How can a binder cover exposed hydrocarbon while accommodating the charges around it? This site on acyl carrier protein from Brevibacillus poses that problem: its mostly helical surface sets leucine, valine and alanine among acidic side chains and an arginine.

Target sequence: MLMMENREGIKQSLLELIGDLIEQPLGEEAVDEPFAALGVDSLMSLQVAVHLEREFGVHFSEEEIAAVSKLSDLLALIDAKNE

The starting design, a 64-residue minibinder with two helices: MSSERLREYYFLLLRKRDKIKEEFDRAVNSGDEDNEEEIRRLKKRYDRINRFLEKLFEELEELQ

Predicted structure:
């Protein structure tokens, strides 16, 4: 069951991963910040998708990746795929 | 991850890398000295994605 603890861990892992990619530590305030404002580009988005598919087995289509514009969008997409 | 999925990601990343290369070449060839920071940033992105592509390619070879 994907309860608050698992969801919180996923969020923290993504903040850490994205922060490493942009070389800037991210806190909770970044969850609703647009990726463009954080400096996250389409290459970084694809790197994140590869990581998530390896770790959680979640398949992302190119359209889904392109539609994600902020971390909260990505978290919602992950929630939907994990039901 | 299946080899088909890994191959799909590999080619998507190749296309994105090629676009970065085009942007880099354009910035360098413009002769505009104000582009120095952009050129550094593009090179850094290019080097990072190449490193990632190398790792993916090695994994693809192992799945062959």
């Amino acid at each position: 069951m994907l309860m608050m603890e698992n969801r919180e861990g996923i969020k923290q892992s993504l903040l850490e991963l994205i922060g490493d990619l942009i070389e800037q530590p991210l806190g909770e305030e970044a969850v609703d910040e647009p990726f463009a404002a954080l400096g996250v580009d389409s290459l970084m988005s694809l790197q994140v998708a590869v990581h998530l598919e390896r770790e959680f087995g979640v398949h992302f289509s190119e359209e889904e990746i392109a539609a994600v514009s902020k971390l909260s969008d990505l978290l919602a997409l992950i929630d939907a795929k994990n039901e | 991850m299946s080899s088909e999925r890994l191959r799909e990601y590999y080619f998507l990343l190749l296309r994105k890398r090629d676009k970065i290369k085009e942007e880099f070449d354009r910035a360098v060839n413009s002769g505009d000295e104000d582009n120095e920071e952009e050129i550094r940033r593009l090179k850094k992105r290019y080097d990072r994605i190449n490193r990632f592509l190398e790792k993916l390619f090695e994994e693809l070879e192992e799945l062959q």

All structures and binding changes here are computed by a model, and none is measured. Each step alters the baseline, meaning the best design so far. Target residues are marked as such, and all others belong to the binder.

## Step 1: Arg17 and Ile49

Problem: Arg17 has no steady partner on the target, while Ile49 rests against target Leu43. What happens with asparagine in place of Arg17 and leucine in place of Ile49?

Solution: The pair is predicted to diminish binding, so the baseline stays. The model finds no reliable bound arrangement, leaving no contacts to show which substitution is responsible.

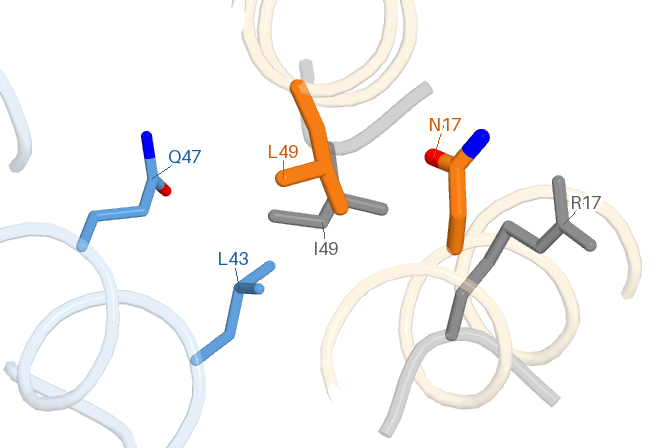
Asparagine in place of Arg17 and leucine in place of Ile49, with target Leu43 and Gln47; old side chains are gray, new ones orange and target residues blue. In every panel, a dashed line is a polar contact in that particular model; some don't hold up in repeat predictions, and the text doesn't count them.

## Step 2: Leu6 and Ile49

Problem: Leu6 grazes target Arg54, and Ile49 meets target Leu43. How does the design fare with glycine in place of Leu6 and valine in place of Ile49?

Solution: Predicted binding is about the same, and neither is kept. Val49 still reaches target Leu43, while Gly6 has no steady contact. Lys16 gains a hydrogen bond to target Ser42, perhaps offsetting Met1's lost contact with target Arg54 and Arg15's lost salt bridge to target Glu62.

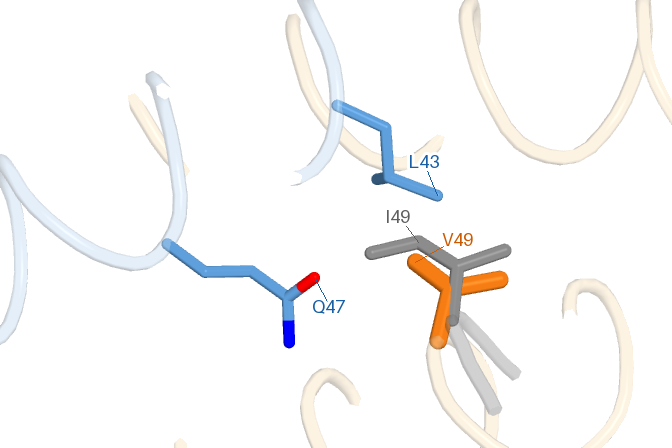
Valine in place of Ile49, with target Leu43 and Gln47.

## Step 3: Lys16

Problem: Lys16, in the first helix, lies against target Leu43 and Leu46. What does leucine in its place do?

Solution: It is predicted to boost binding and joins the baseline. Leu16 contacts target Ser42 and Leu43, and Arg48 gains a salt bridge to target Asp41. Leucine probably suits this greasy patch because it covers the surface without drawing a charge out of water.

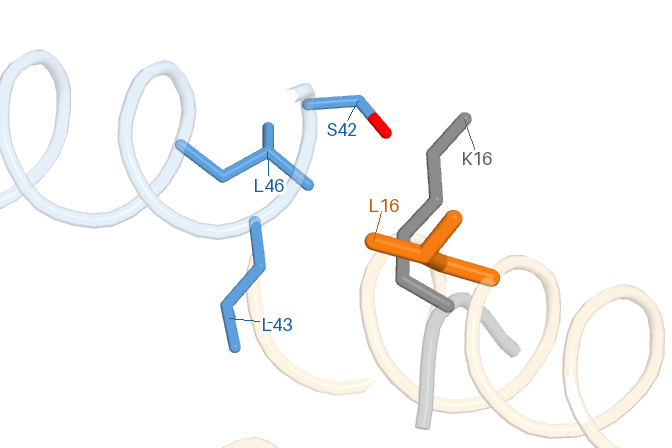
Leucine in place of Lys16, with target Ser42, Leu43 and Leu46.

## Step 4: Leu53 and Leu56

Problem: In the second helix, Leu53 makes no lasting target contact and Leu56 brushes target Arg54. What about alanine in place of Leu53 and isoleucine in place of Leu56?

Solution: This design is expected to be a stronger binder, and both carry forward. Ala53 stays off the interface, while Ile56 lightly touches target Val50 and Arg54. So small a contact change hardly explains the gain, and neither substitution can be credited alone.

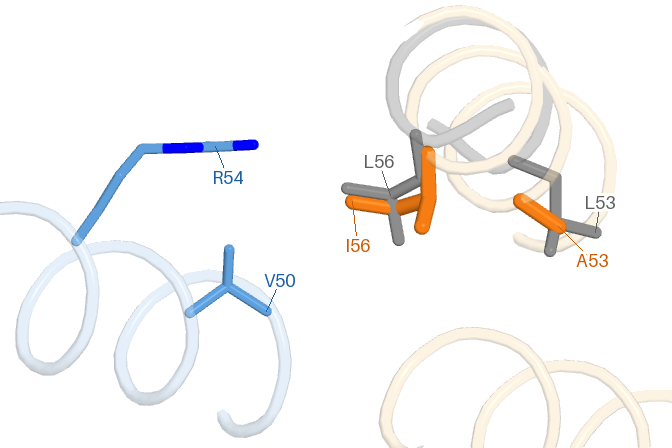
Alanine in place of Leu53 and isoleucine in place of Leu56, with target Val50 and Arg54.

## Step 5: Arg5 and Arg48

Problem: Arg5 forms a salt bridge with target Glu53 and a hydrogen bond with target His59. Arg48 pairs with target Asp41 and leans on target Leu43. What follows from serine in place of Arg5 and glycine in place of Arg48?

Solution: The model sees little difference, and the baseline stands. Gly48 only skims target Leu43, but Ser5 hydrogen-bonds to target Glu53 and His59, and Glu8 adds a bond to that histidine. These bonds may compensate for the lost salt bridges.

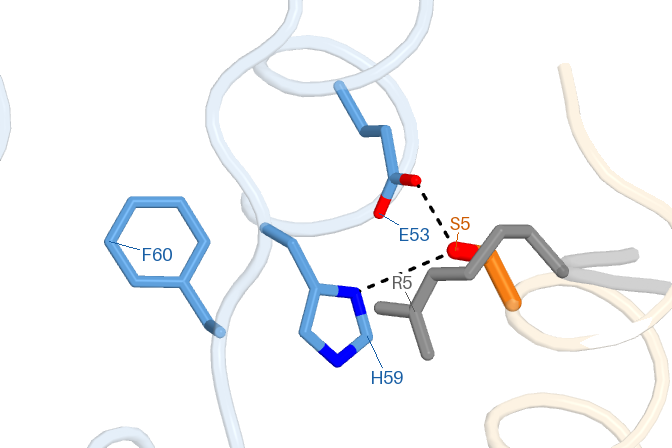
Serine in place of Arg5, with target Glu53, His59 and Phe60.

## Step 6: Ser30

Problem: Ser30, in the first helix, has no steady target contact. Does alanine in its place matter?

Solution: Expected binding hardly moves, so serine remains. Ala30 also finds no partner, presumably lying too far from the target.

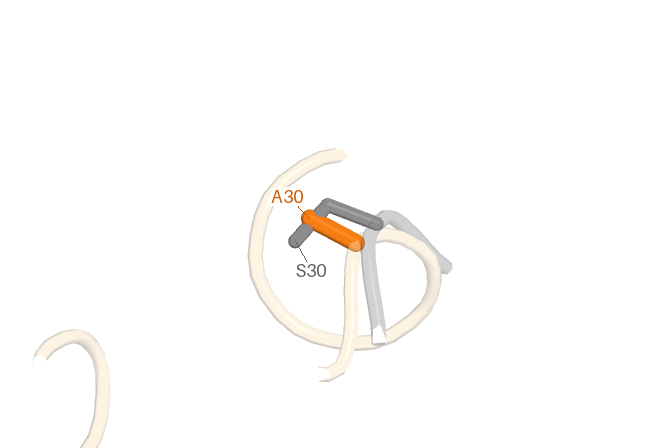
Alanine in place of Ser30, with the old binder laid onto the new pose and no target residue close enough to draw.

## Step 7: Ile56

Problem: Ile56 just reaches target Val50 and Arg54. How does aspartate in its place fare?

Solution: It is expected to hurt greatly and is dropped. Although aspartate could in principle pair with the target's arginine, no dependable complex emerges. A charge beside target Val50 may be costly, and aspartate also favors helices poorly.

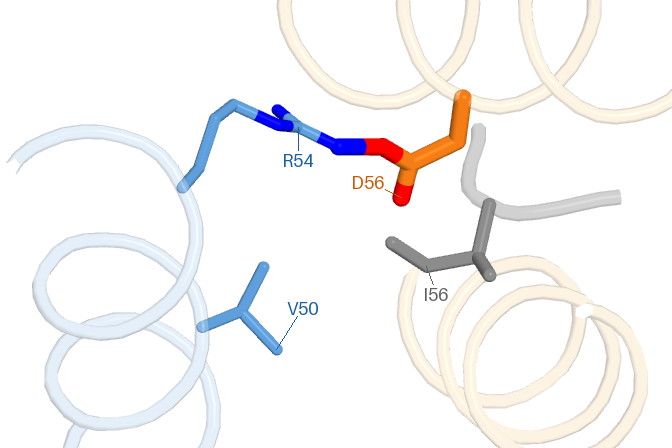
Aspartate in place of Ile56, with target Val50 and Arg54.

## Step 8: Arg15 and Arg48

Problem: Arg15 forms a salt bridge with target Glu62, while Arg48 engages target Asp41 and Leu43. What comes of glutamine in place of Arg15 and isoleucine in place of Arg48?

Solution: By the model, this variant is far less likely to bind, so both arginines stay. Its placement is uncertain. Removing positive partners for both target acids is a plausible cause, though the effects cannot be separated here.

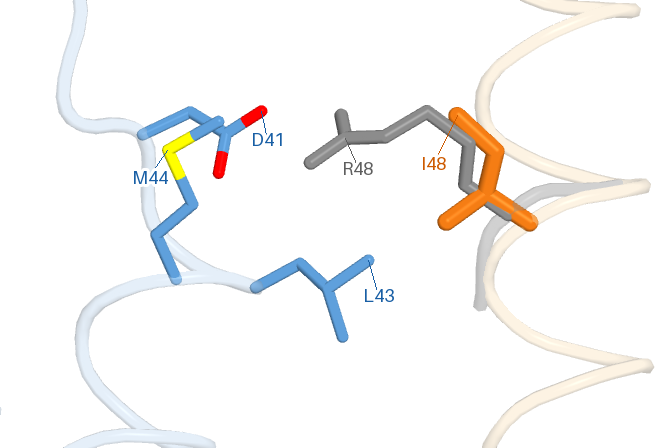
Isoleucine in place of Arg48, laid onto the earlier design's pose, with target Asp41, Leu43 and Met44.

## Step 9: Leu16

Problem: Leu16 sits against target Ser42 and Leu43. What is the effect of tyrosine in its place?

Solution: Tyrosine is predicted to diminish binding sharply, and leucine stays. Tyr16 touches target Ser42, Leu43 and Leu46, and Tyr9 also reaches target Leu46, but Phe52 loses target Leu43. The bulky ring may disturb neighboring packing despite adding contacts.

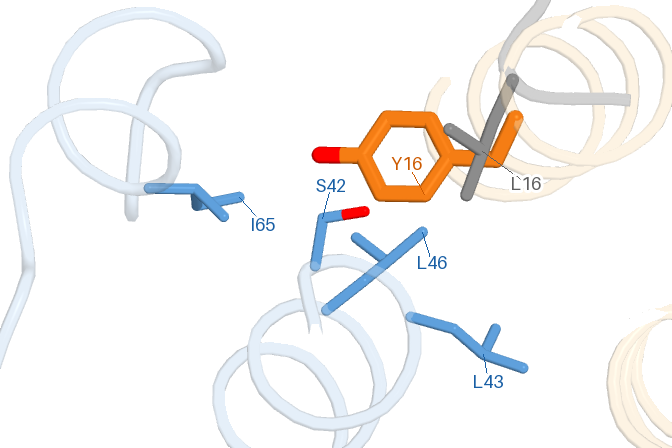
Tyrosine in place of Leu16, with target Ser42, Leu43, Leu46 and Ile65.

## Step 10: Met1 and Leu12

Problem: Met1, at the chain's start, lies along target Glu53 and Arg54, and Leu12 meets target Glu62. What about isoleucine in place of Met1 and methionine in place of Leu12?

Solution: Modelled binding is essentially level, and the pair is set aside. Ile1 keeps the same partners, while Met12 adds target Leu46. Either both effects are small or they cancel.

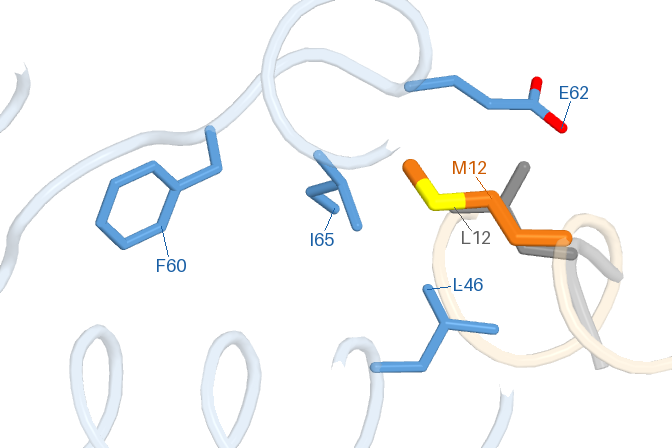
Methionine in place of Leu12, with target Leu46, Phe60, Glu62 and Ile65.

## Step 11: Phe52

Problem: Phe52, in the second helix, spans target Leu43, Gln47 and Val50. What does proline in its place do?

Solution: A much weaker binder is expected, and the baseline holds. The model cannot place the variant reliably. Proline removes the aromatic ring and interrupts helical hydrogen bonding, and either could be responsible.

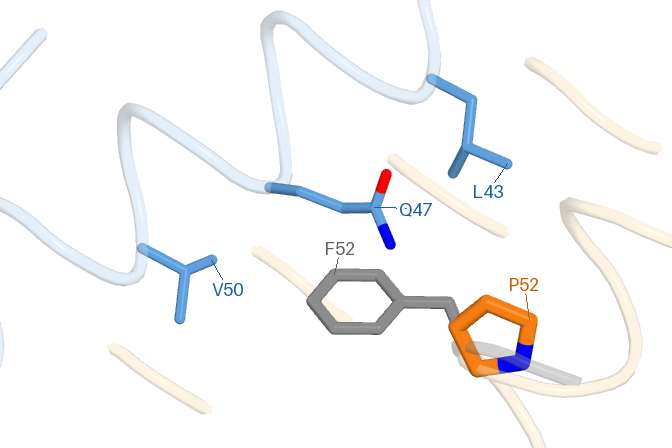
Proline in place of Phe52, laid onto the earlier design's pose, with target Leu43, Gln47 and Val50.

## Step 12: Glu59

Problem: Glu59, late in the second helix, forms a salt bridge with target Arg54. What changes with serine in its place?

Solution: Serine is expected to hurt considerably and is not adopted. It hydrogen-bonds to target Arg54, while Phe52 slips off target Leu43. A short, neutral side chain apparently cannot replace the charge pair, which may also help position the helix.

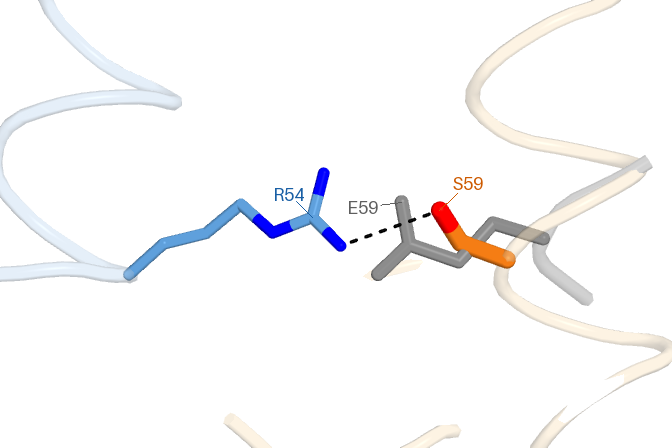
Serine in place of Glu59, with target Arg54.

## Step 13: Phe52

Problem: Phe52 covers target Leu43, Gln47 and Val50. How does glycine in its place compare?

Solution: The design is far less likely to bind, by the model, and Phe52 remains. No trustworthy arrangement appears. Like proline, glycine both removes the ring and tends to destabilize helices, so the same explanations remain open.

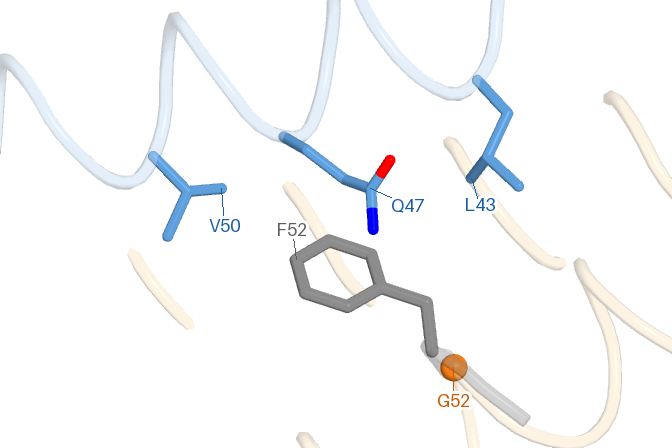
Glycine in place of Phe52, laid onto the earlier design's pose, with target Leu43, Gln47 and Val50.

## Step 14: Leu16 and Phe52

Problem: Leu16 and Phe52 approach target Leu43 from different helices. What happens with glutamine in place of Leu16 and methionine in place of Phe52?

Solution: Together they are predicted to diminish binding greatly, and both are discarded. The complex is unresolved. Methionine suits helices, so poorer hydrophobic packing seems the likelier cause, arising at either position or both.

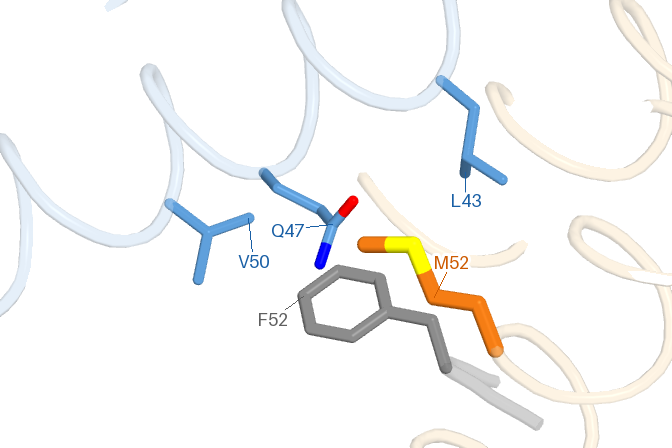
Methionine in place of Phe52, with target Leu43, Gln47 and Val50.

## Step 15: Ile49

Problem: Ile49 presses against target Leu43. What does arginine in its place bring?

Solution: The result is expected to be a far weaker binder, so isoleucine stays. No convincing bound structure forms. Although target Asp41 is nearby, a long, charged side chain probably fits poorly against the target's leucine.

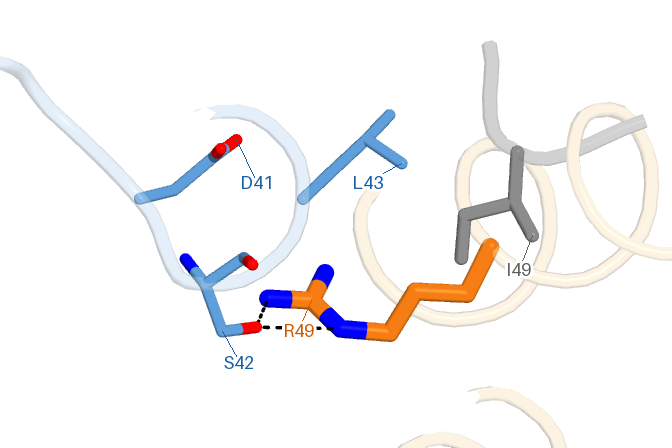
Arginine in place of Ile49, with target Asp41, Ser42 and Leu43.

## Step 16: Leu12

Problem: Leu12 contacts target Glu62. What does methionine in its place do alone?

Solution: It is expected to help and enters the baseline. Met12 touches target Leu46 as well as Glu62, probably because its unbranched chain reaches farther. This suggests that Ile1 offset the benefit in step 10.

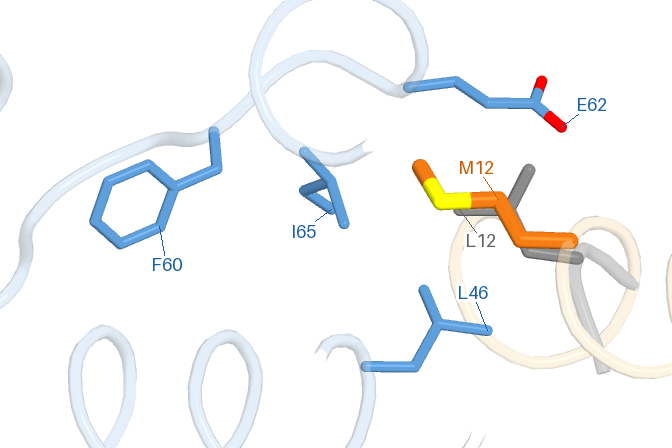
Methionine in place of Leu12, with target Leu46, Phe60, Glu62 and Ile65.

## Step 17: Arg15

Problem: Arg15 pairs its charge with target Glu62. How does serine in its place fare?

Solution: By the model, binding becomes less likely, and arginine is retained. Ser15 makes no steady target contact, so the lost salt bridge is the probable cause.

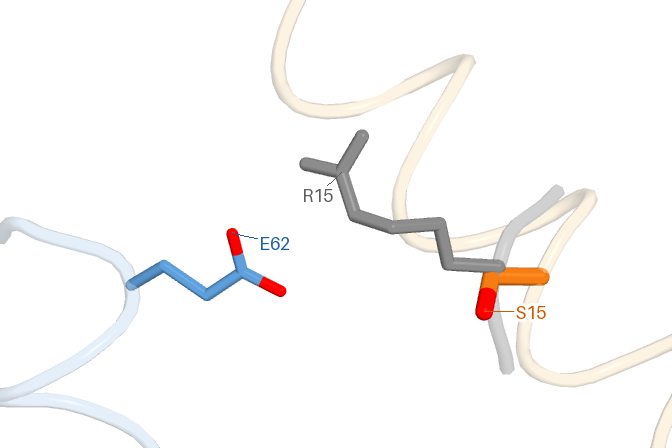
Serine in place of Arg15, with target Glu62.

## Step 18: Tyr9 and Met12

Problem: Tyr9 rests on target Ala49 and Val50 and hydrogen-bonds to target Glu53, while Met12 touches target Leu46 and Glu62. What happens with leucine in place of each?

Solution: The pair is predicted to diminish binding steeply and is not kept. The binder's position is uncertain. Leu12 undoes the previous gain, but earlier designs docked with it, so losing tyrosine's ring and hydroxyl probably contributes too.

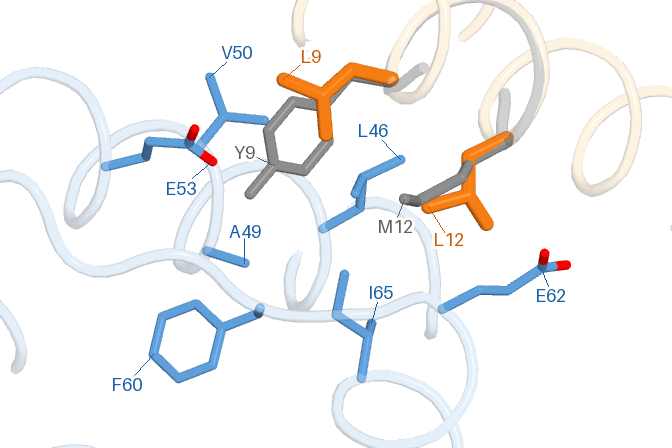
Leucine in place of both Tyr9 and Met12, with target Leu46, Ala49, Val50, Glu53 and Glu62.

## What this target wants

The best design overall comes from step 16: MSSERLREYYFMLLRLRDKIKEEFDRAVNSGDEDNEEEIRRLKKRYDRINRFAEKIFEELEELQ

It carries Met12, Leu16, Ala53 and Ile56, and is expected to be a much stronger binder than the starting design.

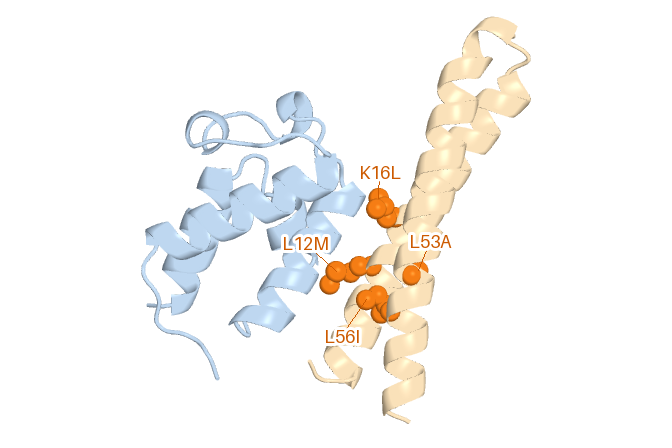
The final complex, with the target pale blue, the binder pale orange and side chains that differ from the start as orange spheres.

The predictions favor a hydrophobic center over target Leu43, Leu46 and Val50: flexible methionine at binder position 12, leucine at 16, isoleucine at 49 (where valine seems tolerated), and aromatic rings at 9 and 52. Around it they favor complementary charges, especially Arg15 facing target Glu62 and Glu59 facing target Arg54. Arg5 and Arg48 also form salt bridges but appear more replaceable.

The predictions disfavor arginine at 49 and aspartate at 56, both beside nonpolar target surface, as well as tyrosine at 16, proline or glycine at 52, and serine at 15 or 59.